# Side-chain changes in a minibinder against a PemK/MazF family toxin

The target, a type II toxin-antitoxin system PemK/MazF family toxin from Pseudomonadota, had the sequence: MFERGDLLLIPFPFSDLSATKKRPVLVLTRPDAYGDFIALAVTSRPQTDHGIALAATDLVQGSLPLASWIRTDRAVILNASLVVKGFGRASERVIASALARLCAYVEQGGPEAQPSSSS

The starting design, a 64-residue minibinder, had the sequence: QSLIDLFLDILEPALMRWRERKMRRRAREREREAREEPPLVASNEEVIEVIREALRIFRERLAQ

Backbone model:
């Protein structure tokens, strides 16, 4: 059983056959009657535009092995059956900030609102 | 904080409506041989639409 603010490991298919690669996510909603919840991707790659740096003081439980950023532009719908394990829990302040940033992103037109087609 | 709780109370039913629509679509596509239902996958557009739907309802309730 997990709740909003939990940091979970999910075997997310960002990579092709990465069944052994697990990705951290931040839970935004508790799982519903179907077991569905919304989470934000968490990455060790520094973010400049749509990220919140996640410091150790932002956790009320657990720890982060690497410097991490919450991607406020990368929401996903997941099912509780995919959860490998929880490894931490972020503060309510972090949850509030992440939600506000995600909602602002959606209102600005969502993904790829930025014209950054450099190559 | 209380605005966050209000928004989440709206977002959770919006997510359930997405799940129900997705199940109806899968039933029509006959992907039903599994002994148990496989996890559903949302596209990025579907996630954004769920959030956008919740935001629209949220604004309507704040305007009342």
């Amino acid at each position: 059983m997990f709740e909003r603010g939990d940091l979970l490991l999910i075997p997310f298919p960002f990579s092709d056959l990465s069944a052994t690669k697990k990705r951290p996510v931040l839970v935004l909603t508790r799982p519903d009657a179907y077991g569905d919840f919304i989470a934000l991707a968490v990455t060790s790659r520094p973010q400049t535009d749509h990220g919140i740096a996640l410091a150790a003081t932002d956790l009320v439980q657990g720890s982060l092995p690497l410097a991490s950023w919450i991607r406020t532009d990368r929401a996903v719908i997941l099912n509780a059956s995919l959860v490998v394990k929880g490894f931490g829990r972020a503060s309510e302040r972090v949850i509030a900030s992440a939600l506000a940033r995600l909602c602002a992103y959606v209102e600005q037109g969502g993904p790829e609102a930025q014209p950054s087609s450099s190559s | 904080q209380s605005l966050i709780d209000l928004f989440l109370d709206i977002l959770e039913p919006a997510l359930m409506r997405w799940r129900e629509r997705k199940m109806r679509r899968r039933a029509r596509e006959r992907e039903r041989e599994a002994r148990e239902e496989p996890p559903l996958v949302a596209s990025n557009e579907e996630v954004i639409e769920v959030i956008r739907e919740a935001l629209r309802i949220f604004r309507e309730r704040l305007a009342q």

The site on the target combined strand residues (Asp36 to Ile38, Ala75 to Ile77), a helical face (Ala96, Leu99, Leu102, Cys103, Val106, Glu107) and loop residues including Arg4, Thr29 and Tyr34. The binder met it with two helices joined by a loop. All structures and effects on binding described here were computed, and none was measured. Each trial altered the best design so far, the incumbent, and was compared with it.

## Trial 1: F7I, L8Y, L15F and L55Y

Put simply, F7I, L8Y, L15F and L55Y were predicted to make the binder hold the target far less tightly. Binder Leu8, Leu15 and Leu55 had rested on target Leu99, Ile38 and Val106, among others, and binder Phe7 on target Cys103. No reliable complex emerged. Aromatic rings may have crowded sites suited to leucine, but no single change could be blamed.

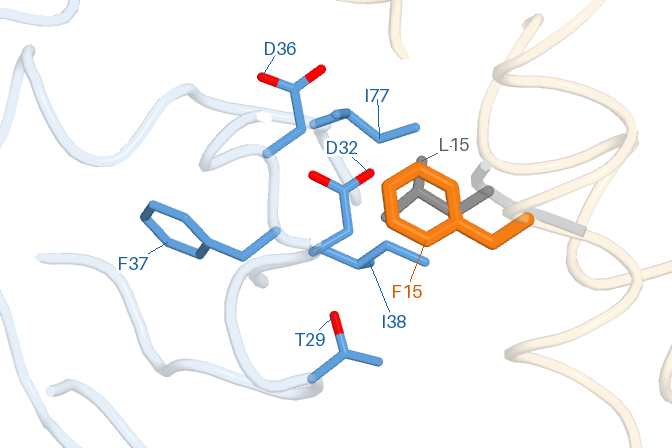
L15F near target Asp36, Phe37, Ile38 and Ile77, with the old side chain gray, the new one orange and target residues blue. Here and below, any dashes link polar atoms that lie close in one sampled model; the text counts only contacts that most of the models share.

## Trial 2: L15M, M23I, A42V and V47S

With L15M, M23I, A42V and V47S swapped in, the design became a weaker predicted binder. Binder Met15 and Ile23 kept their predecessors' partners, while Val42 and Ser47 formed hydrogen bonds to the backbone of target Ile77. However, position 47 lost target Ala75, and binder Trp18 left target Ile77. The new hydrogen bonds perhaps failed to repay the lost nonpolar packing.

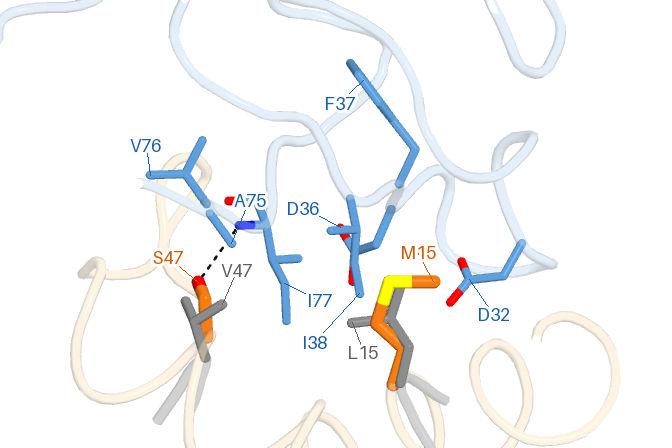
L15M and V47S beside target Asp36 to Ile38 and Ala75 to Ile77.

## Trial 3: I4G, L8A, V50M and R52H

The variant carrying I4G, L8A, V50M and R52H was judged far worse than the incumbent in predicted binding. Binder Ile4 had covered target Ala96, and Leu8 target Arg4 and Leu99, whereas binder Val50 and Arg52 only grazed the target. The variant could not be placed dependably. Shrinking two packing residues and putting flexible glycine in a helix were plausible, unseparated causes.

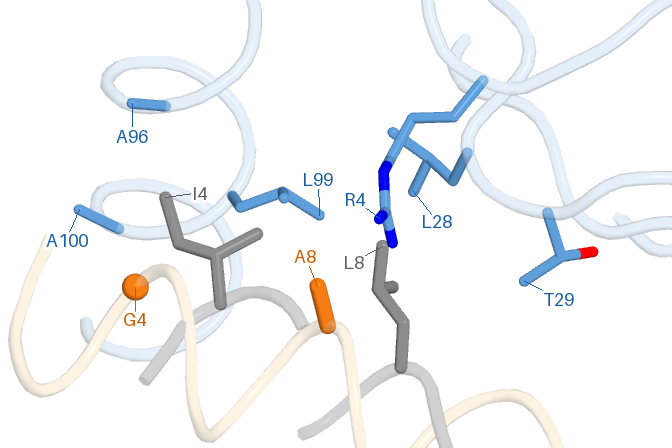
L8A and I4G near target Arg4, Ala96 and Leu99.

## Trial 4: I51R

In models of the complex, I51R bound far less favorably than the incumbent. Ile51, in the binder's second helix, had packed against target Leu102 and Val106. No trustworthy arrangement was found for arginine, whose long, charged side chain was probably costly to bury against these hydrocarbon groups.

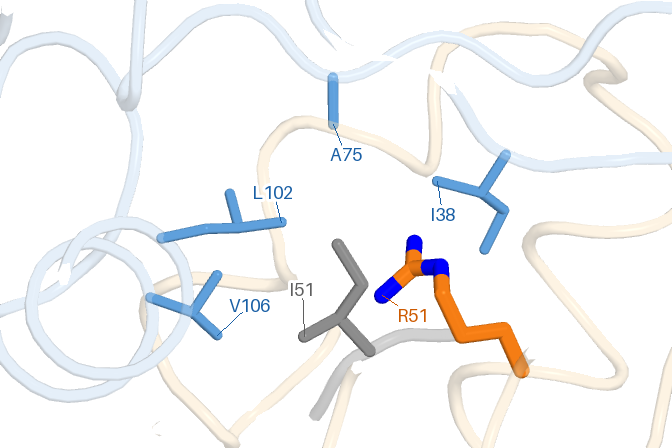
I51R, laid onto the earlier design's pose, near target Leu102 and Val106.

## Trial 5: L11Q

L11Q, in the binder's first helix, greatly weakened predicted binding. Leucine had lain against target Thr29 and Ile38, and the variant's placement was uncertain. Glutamine is similar in size, so the likely fault was polarity: its amide needs hydrogen-bond partners that an isoleucine side chain cannot supply.

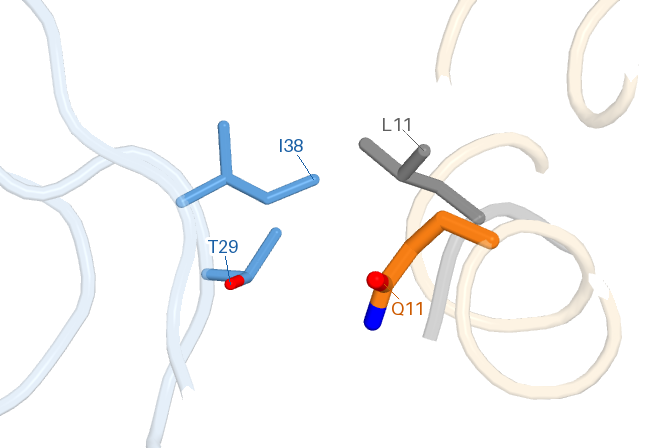
L11Q beside target Thr29 and Ile38.

## Trial 6: I51V

I51V made the binder stick more tightly in the prediction, and the variant became the incumbent. Valine kept target Val106 but gave up Leu102. Elsewhere, binder Glu12 gained a salt bridge to target Arg4 and a hydrogen bond to the backbone of target Arg30, and binder Pro39 reached target Asn79. A smaller, still nonpolar residue may have let the whole binder settle better.

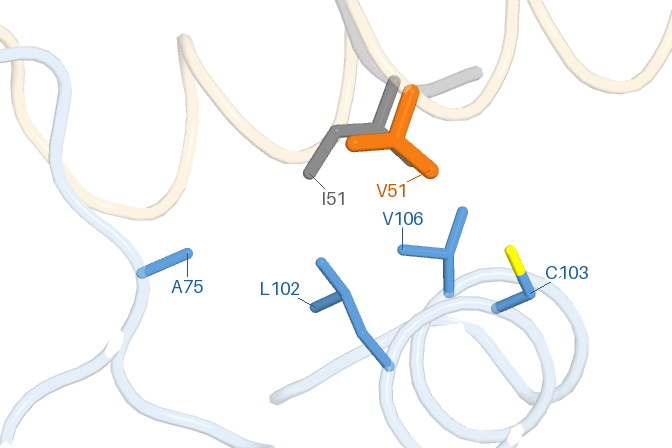
I51V near target Leu102, Cys103 and Val106.

## Trial 7: L55M

Swapping in L55M left predicted binding about level with the incumbent, and it was not adopted. Methionine, a flexible hydrophobic substitute, covered target Cys103, Val106 and Glu107 as leucine had. In the binder's loop, Leu40 replaced Pro39 against target Asn79, without evident benefit.

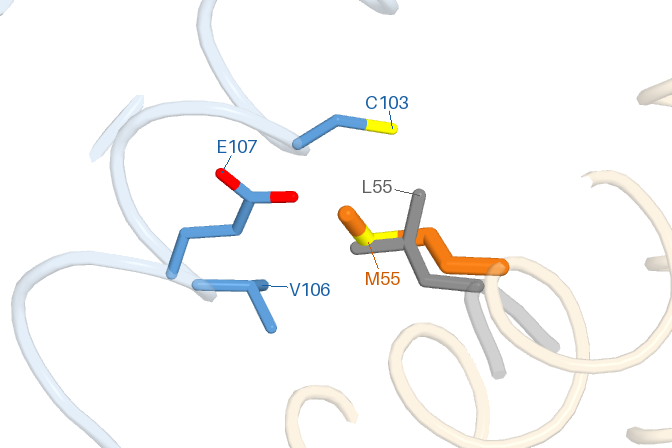
L55M beside target Cys103, Val106 and Glu107.

## Trial 8: F7L, W18Y, E46Q and V47I

F7L, W18Y, E46Q and V47I together were rated far worse for predicted binding. Binder Phe7 had touched target Cys103, Trp18 target Ile77, and Val47 target Ile38 and Ala75 to Ile77; binder Glu46 had no stable partner. No credible complex resulted, so even these conservative changes may have spoiled a close fit.

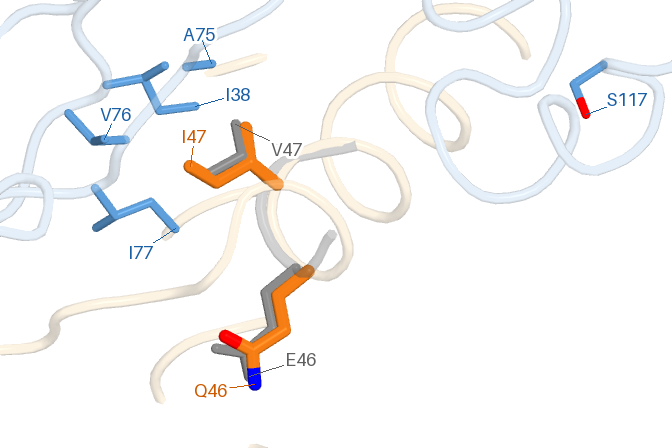
V47I and E46Q with target Ile38, Ala75, Val76 and Ile77.

## Trial 9: R19F

When modelled with the target, R19F bound much less favorably. Arg19, in the binder's first helix, had packed against target Tyr34 and formed a salt bridge with target Asp36. The variant found no dependable position. Phenylalanine could in principle lie against a tyrosine, but offers a carboxylate neither charge nor a hydrogen bond.

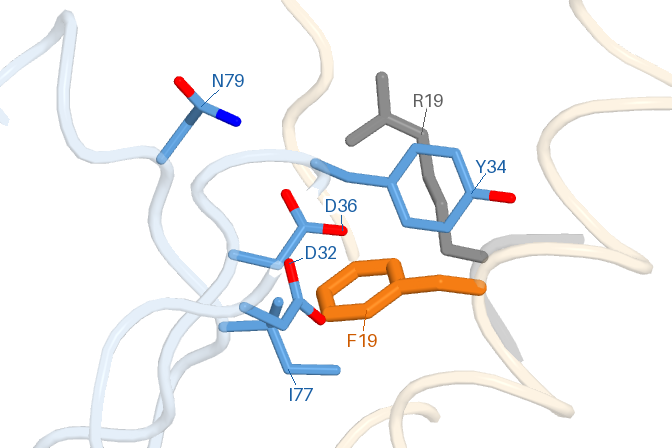
R19F, laid onto the earlier design's pose, near target Tyr34 and Asp36.

## Trial 10: L15W, E20K, L40T and E49A

L15W, E20K, L40T and E49A sharply weakened computed binding. Binder Trp15 lost target Phe37 and Ile38, and Lys20 lost the hydrogen bond and packing that glutamate had made with target Tyr34. Binder Thr40 gained target Val76 and Leu78, while Ala49 stayed free. Binder Glu12, Trp18 and Met23 also lost contacts, suggesting that the first helix had been displaced, perhaps by the bulky tryptophan.

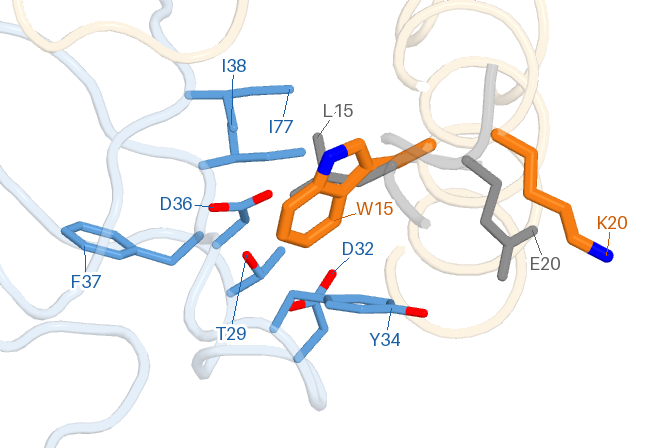
L15W and E20K near target Tyr34, Asp36, Phe37 and Ile38.

## Trial 11: R19Q

In short, R19Q was predicted to loosen the binder's hold greatly. Glutamine made a hydrogen bond to target Asp36 in place of the salt bridge, but no longer touched target Tyr34. Binder Met16 and Glu20 lost interactions with that tyrosine too. A shorter, neutral donor apparently could not replace arginine.

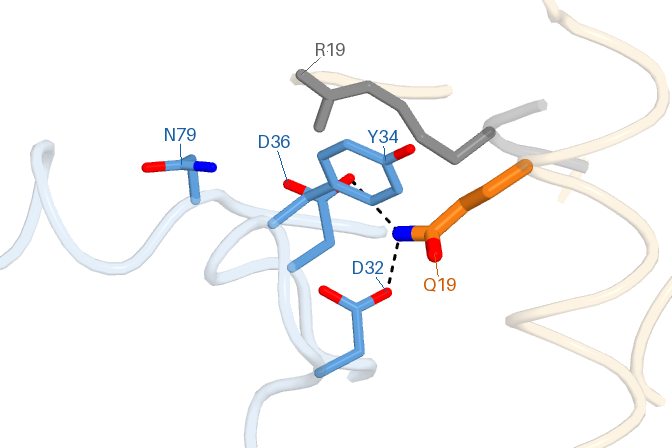
R19Q beside target Tyr34 and Asp36.

## Trial 12: R19A

With R19A in place, the design was a far weaker predicted binder. Alanine still touched target Tyr34 but lost Asp36, and the salt bridge between binder Glu12 and target Arg4 disappeared. A new hydrogen bond from binder Arg52 to the backbone of target Val106 did not compensate. Because alanine is small, crowding could hardly explain the losses at position 19.

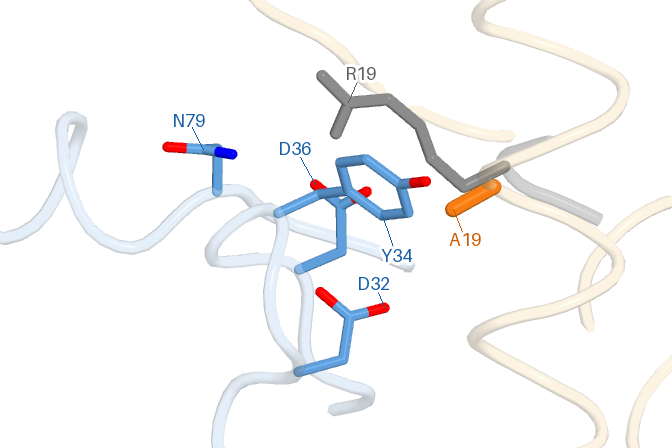
R19A near target Tyr34 and Asp36.

## Trial 13: E49K

Set against the incumbent, E49K was judged better in predicted binding and was carried forward. Neither glutamate nor lysine at this position in the binder's second helix touched the target consistently, so the contacts did not explain the gain. Longer-range electrostatics or an effect on the helix itself remained conjectures.

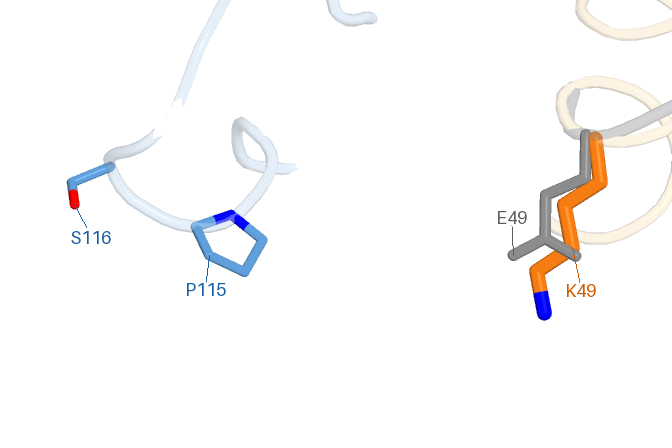
E49K with target Pro115 and Ser116.

## Trial 14: L8Y, E12Y, R19V and L40D

The modelled variant with L8Y, E12Y, R19V and L40D bound far less favorably. It had no reliable placement. The changes removed the salt bridges from binder Glu12 to target Arg4 and Arg30 and from binder Arg19 to target Asp36. They also enlarged binder Leu8 beside target Leu99 and put a charge at the marginal loop position 40. Losing Arg19 might have sufficed, so little could be learned about the others.

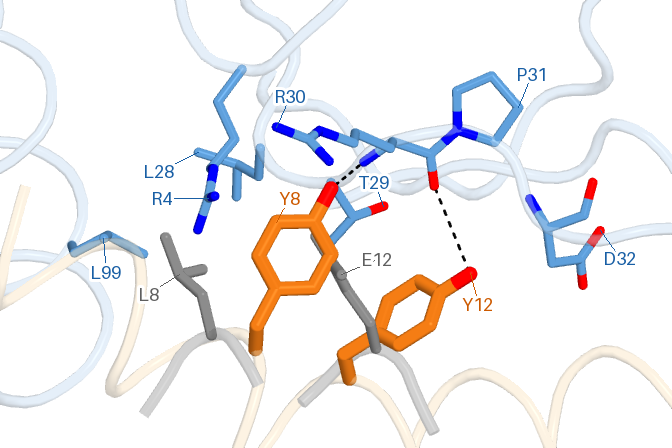
E12Y and L8Y near target Arg4, Thr29, Arg30 and Leu99.

## Trial 15: L55M

L55M, now in the Lys49 background, left predicted binding essentially as it was. Here binder Leu55 touched target Cys103 and Glu107, and methionine added Val106. The extra contact brought no clear advantage, and the incumbent kept leucine.

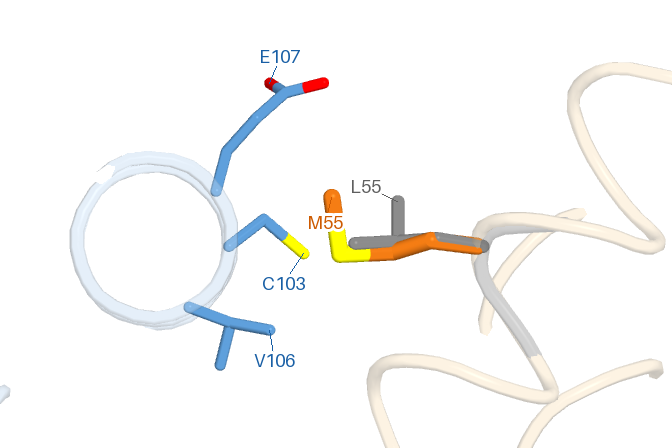
L55M next to target Cys103, Val106 and Glu107.

## Trial 16: I4Y

I4Y was expected to make the binder stick about as tightly as before, and was not retained. Near the start of the first helix, isoleucine had touched only target Ala96, whereas tyrosine also spread over Glu92, Ile95 and Leu99. This end of the interface seemed to have room for a ring without rewarding the added coverage.

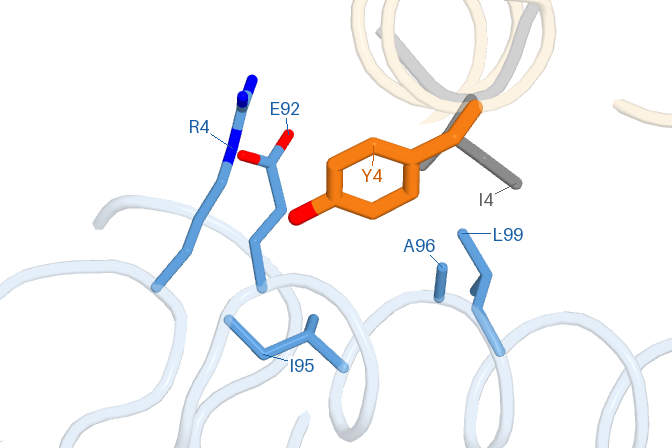
I4Y beside target Glu92, Ile95, Ala96 and Leu99.

## Trial 17: R19I

Introducing R19I produced a much weaker predicted binder. No convincing complex formed. Short, branched and uncharged, isoleucine could not reproduce arginine's salt bridge to target Asp36 alongside Tyr34. Loss of that charge pair was common to every replacement tried here and was their likeliest shared defect.

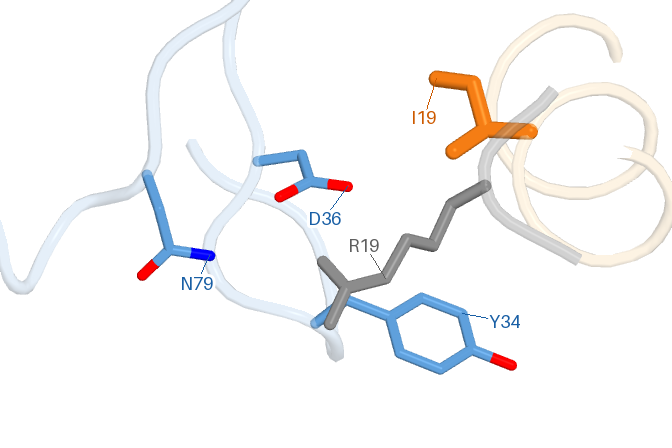
R19I, laid onto the earlier design's pose, near target Tyr34, Asp36 and Asn79.

## Trial 18: I4T, P39Y, N44P and L55M

The variant with I4T, P39Y, N44P and L55M was judged better in predicted binding, and all four changes entered the incumbent. Binder Thr4 kept target Ala96, and Met55 exchanged target Glu107 for Val106. In the loop, binder Tyr39 packed against target Asn79 and Leu82, where proline had made only glancing contact. Binder Pro44 gave up asparagine's hydrogen bonds to the backbone of target Asp73 and Ala75, and binder Asp5 came near the like-charged target Glu92.

The tyrosine's packing, or proline stiffening the start of the second helix, may have outweighed these costs. Neither was tested separately, and L55M alone had been neutral.

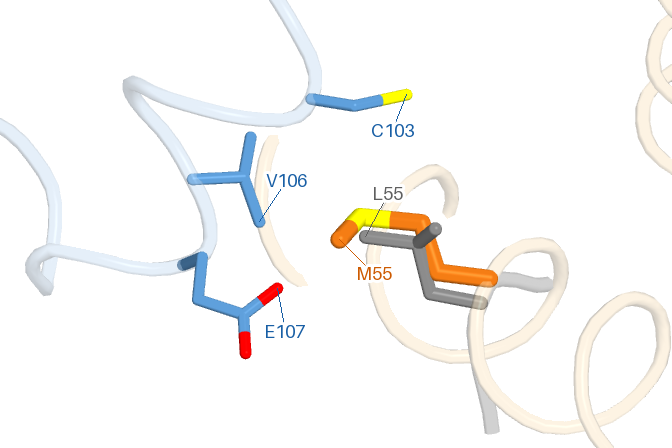
L55M against target Cys103, Val106 and Glu107.

## Trial 19: D9Q, E20Y, V51S and M55V

In the computed complex, the variant with D9Q, E20Y, V51S and M55V bound far less favorably. Binder Asp9 had formed salt bridges with target Arg4 and Arg30, and Glu20 a hydrogen bond with target Tyr34. Binder Val51 and Met55 had together covered target Leu102, Cys103 and Val106. The variant could not be positioned reliably, possibly because polar anchors and hydrophobic cover were reduced at once.

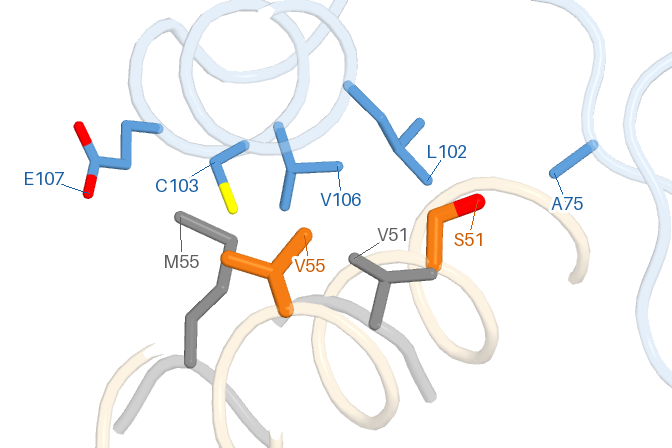
M55V and V51S near target Leu102, Cys103 and Val106.

## The resulting design

The best design came from trial 18 and carried I4T, P39Y, N44P, E49K, I51V and L55M. Its interface was modelled with confidence, and its predicted binding was far better than that of the start.

Its sequence was: QSLTDLFLDILEPALMRWRERKMRRRAREREREAREEPYLVASPEEVIKVVREAMRIFRERLAQ

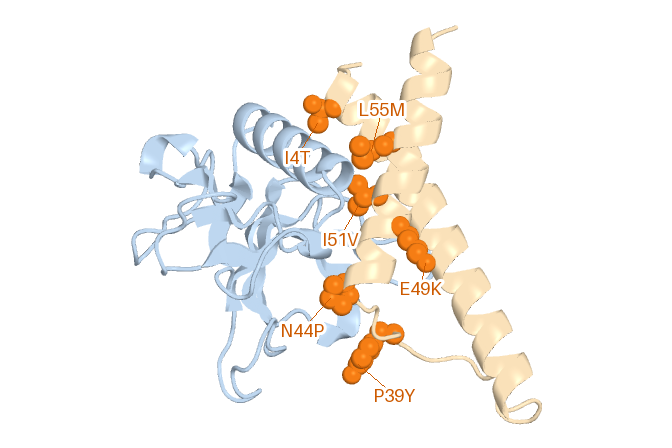
The whole final complex, with the target pale blue, the binder pale orange and side chains that differ from the start as orange spheres.

## What the target wants from a binder

The predictions favored a nonpolar center flanked by matched charges. On the binder's first helix, single changes supported arginine at 19, facing target Asp36 and Tyr34, and leucine at 11, against target Thr29 and Ile38. On the second helix, position 51 needed a compact hydrophobic residue beside target Val106, with valine preferred to isoleucine.

Binder Phe7, Leu8, Leu15, Trp18 and Val47 completed the nonpolar surface, while Asp5, Asp9 and Glu12 faced the target's Arg4 and Arg30 region, Glu20 met target Tyr34, and Arg59 met target Glu107. These were changed only in groups or never, so their individual importance was less certain. Binder position 55 accepted leucine or methionine, and position 4 tolerated varied side chains. Lys49 was favored without a contact to explain it, and Tyr39 and Pro44 only as part of a combination.

The predictions argued against replacing binder Arg19, against polar or charged groups at 11 and 51 and, more tentatively, against aromatic bulk at 8 and 15. Added contact alone did not reliably improve predicted binding.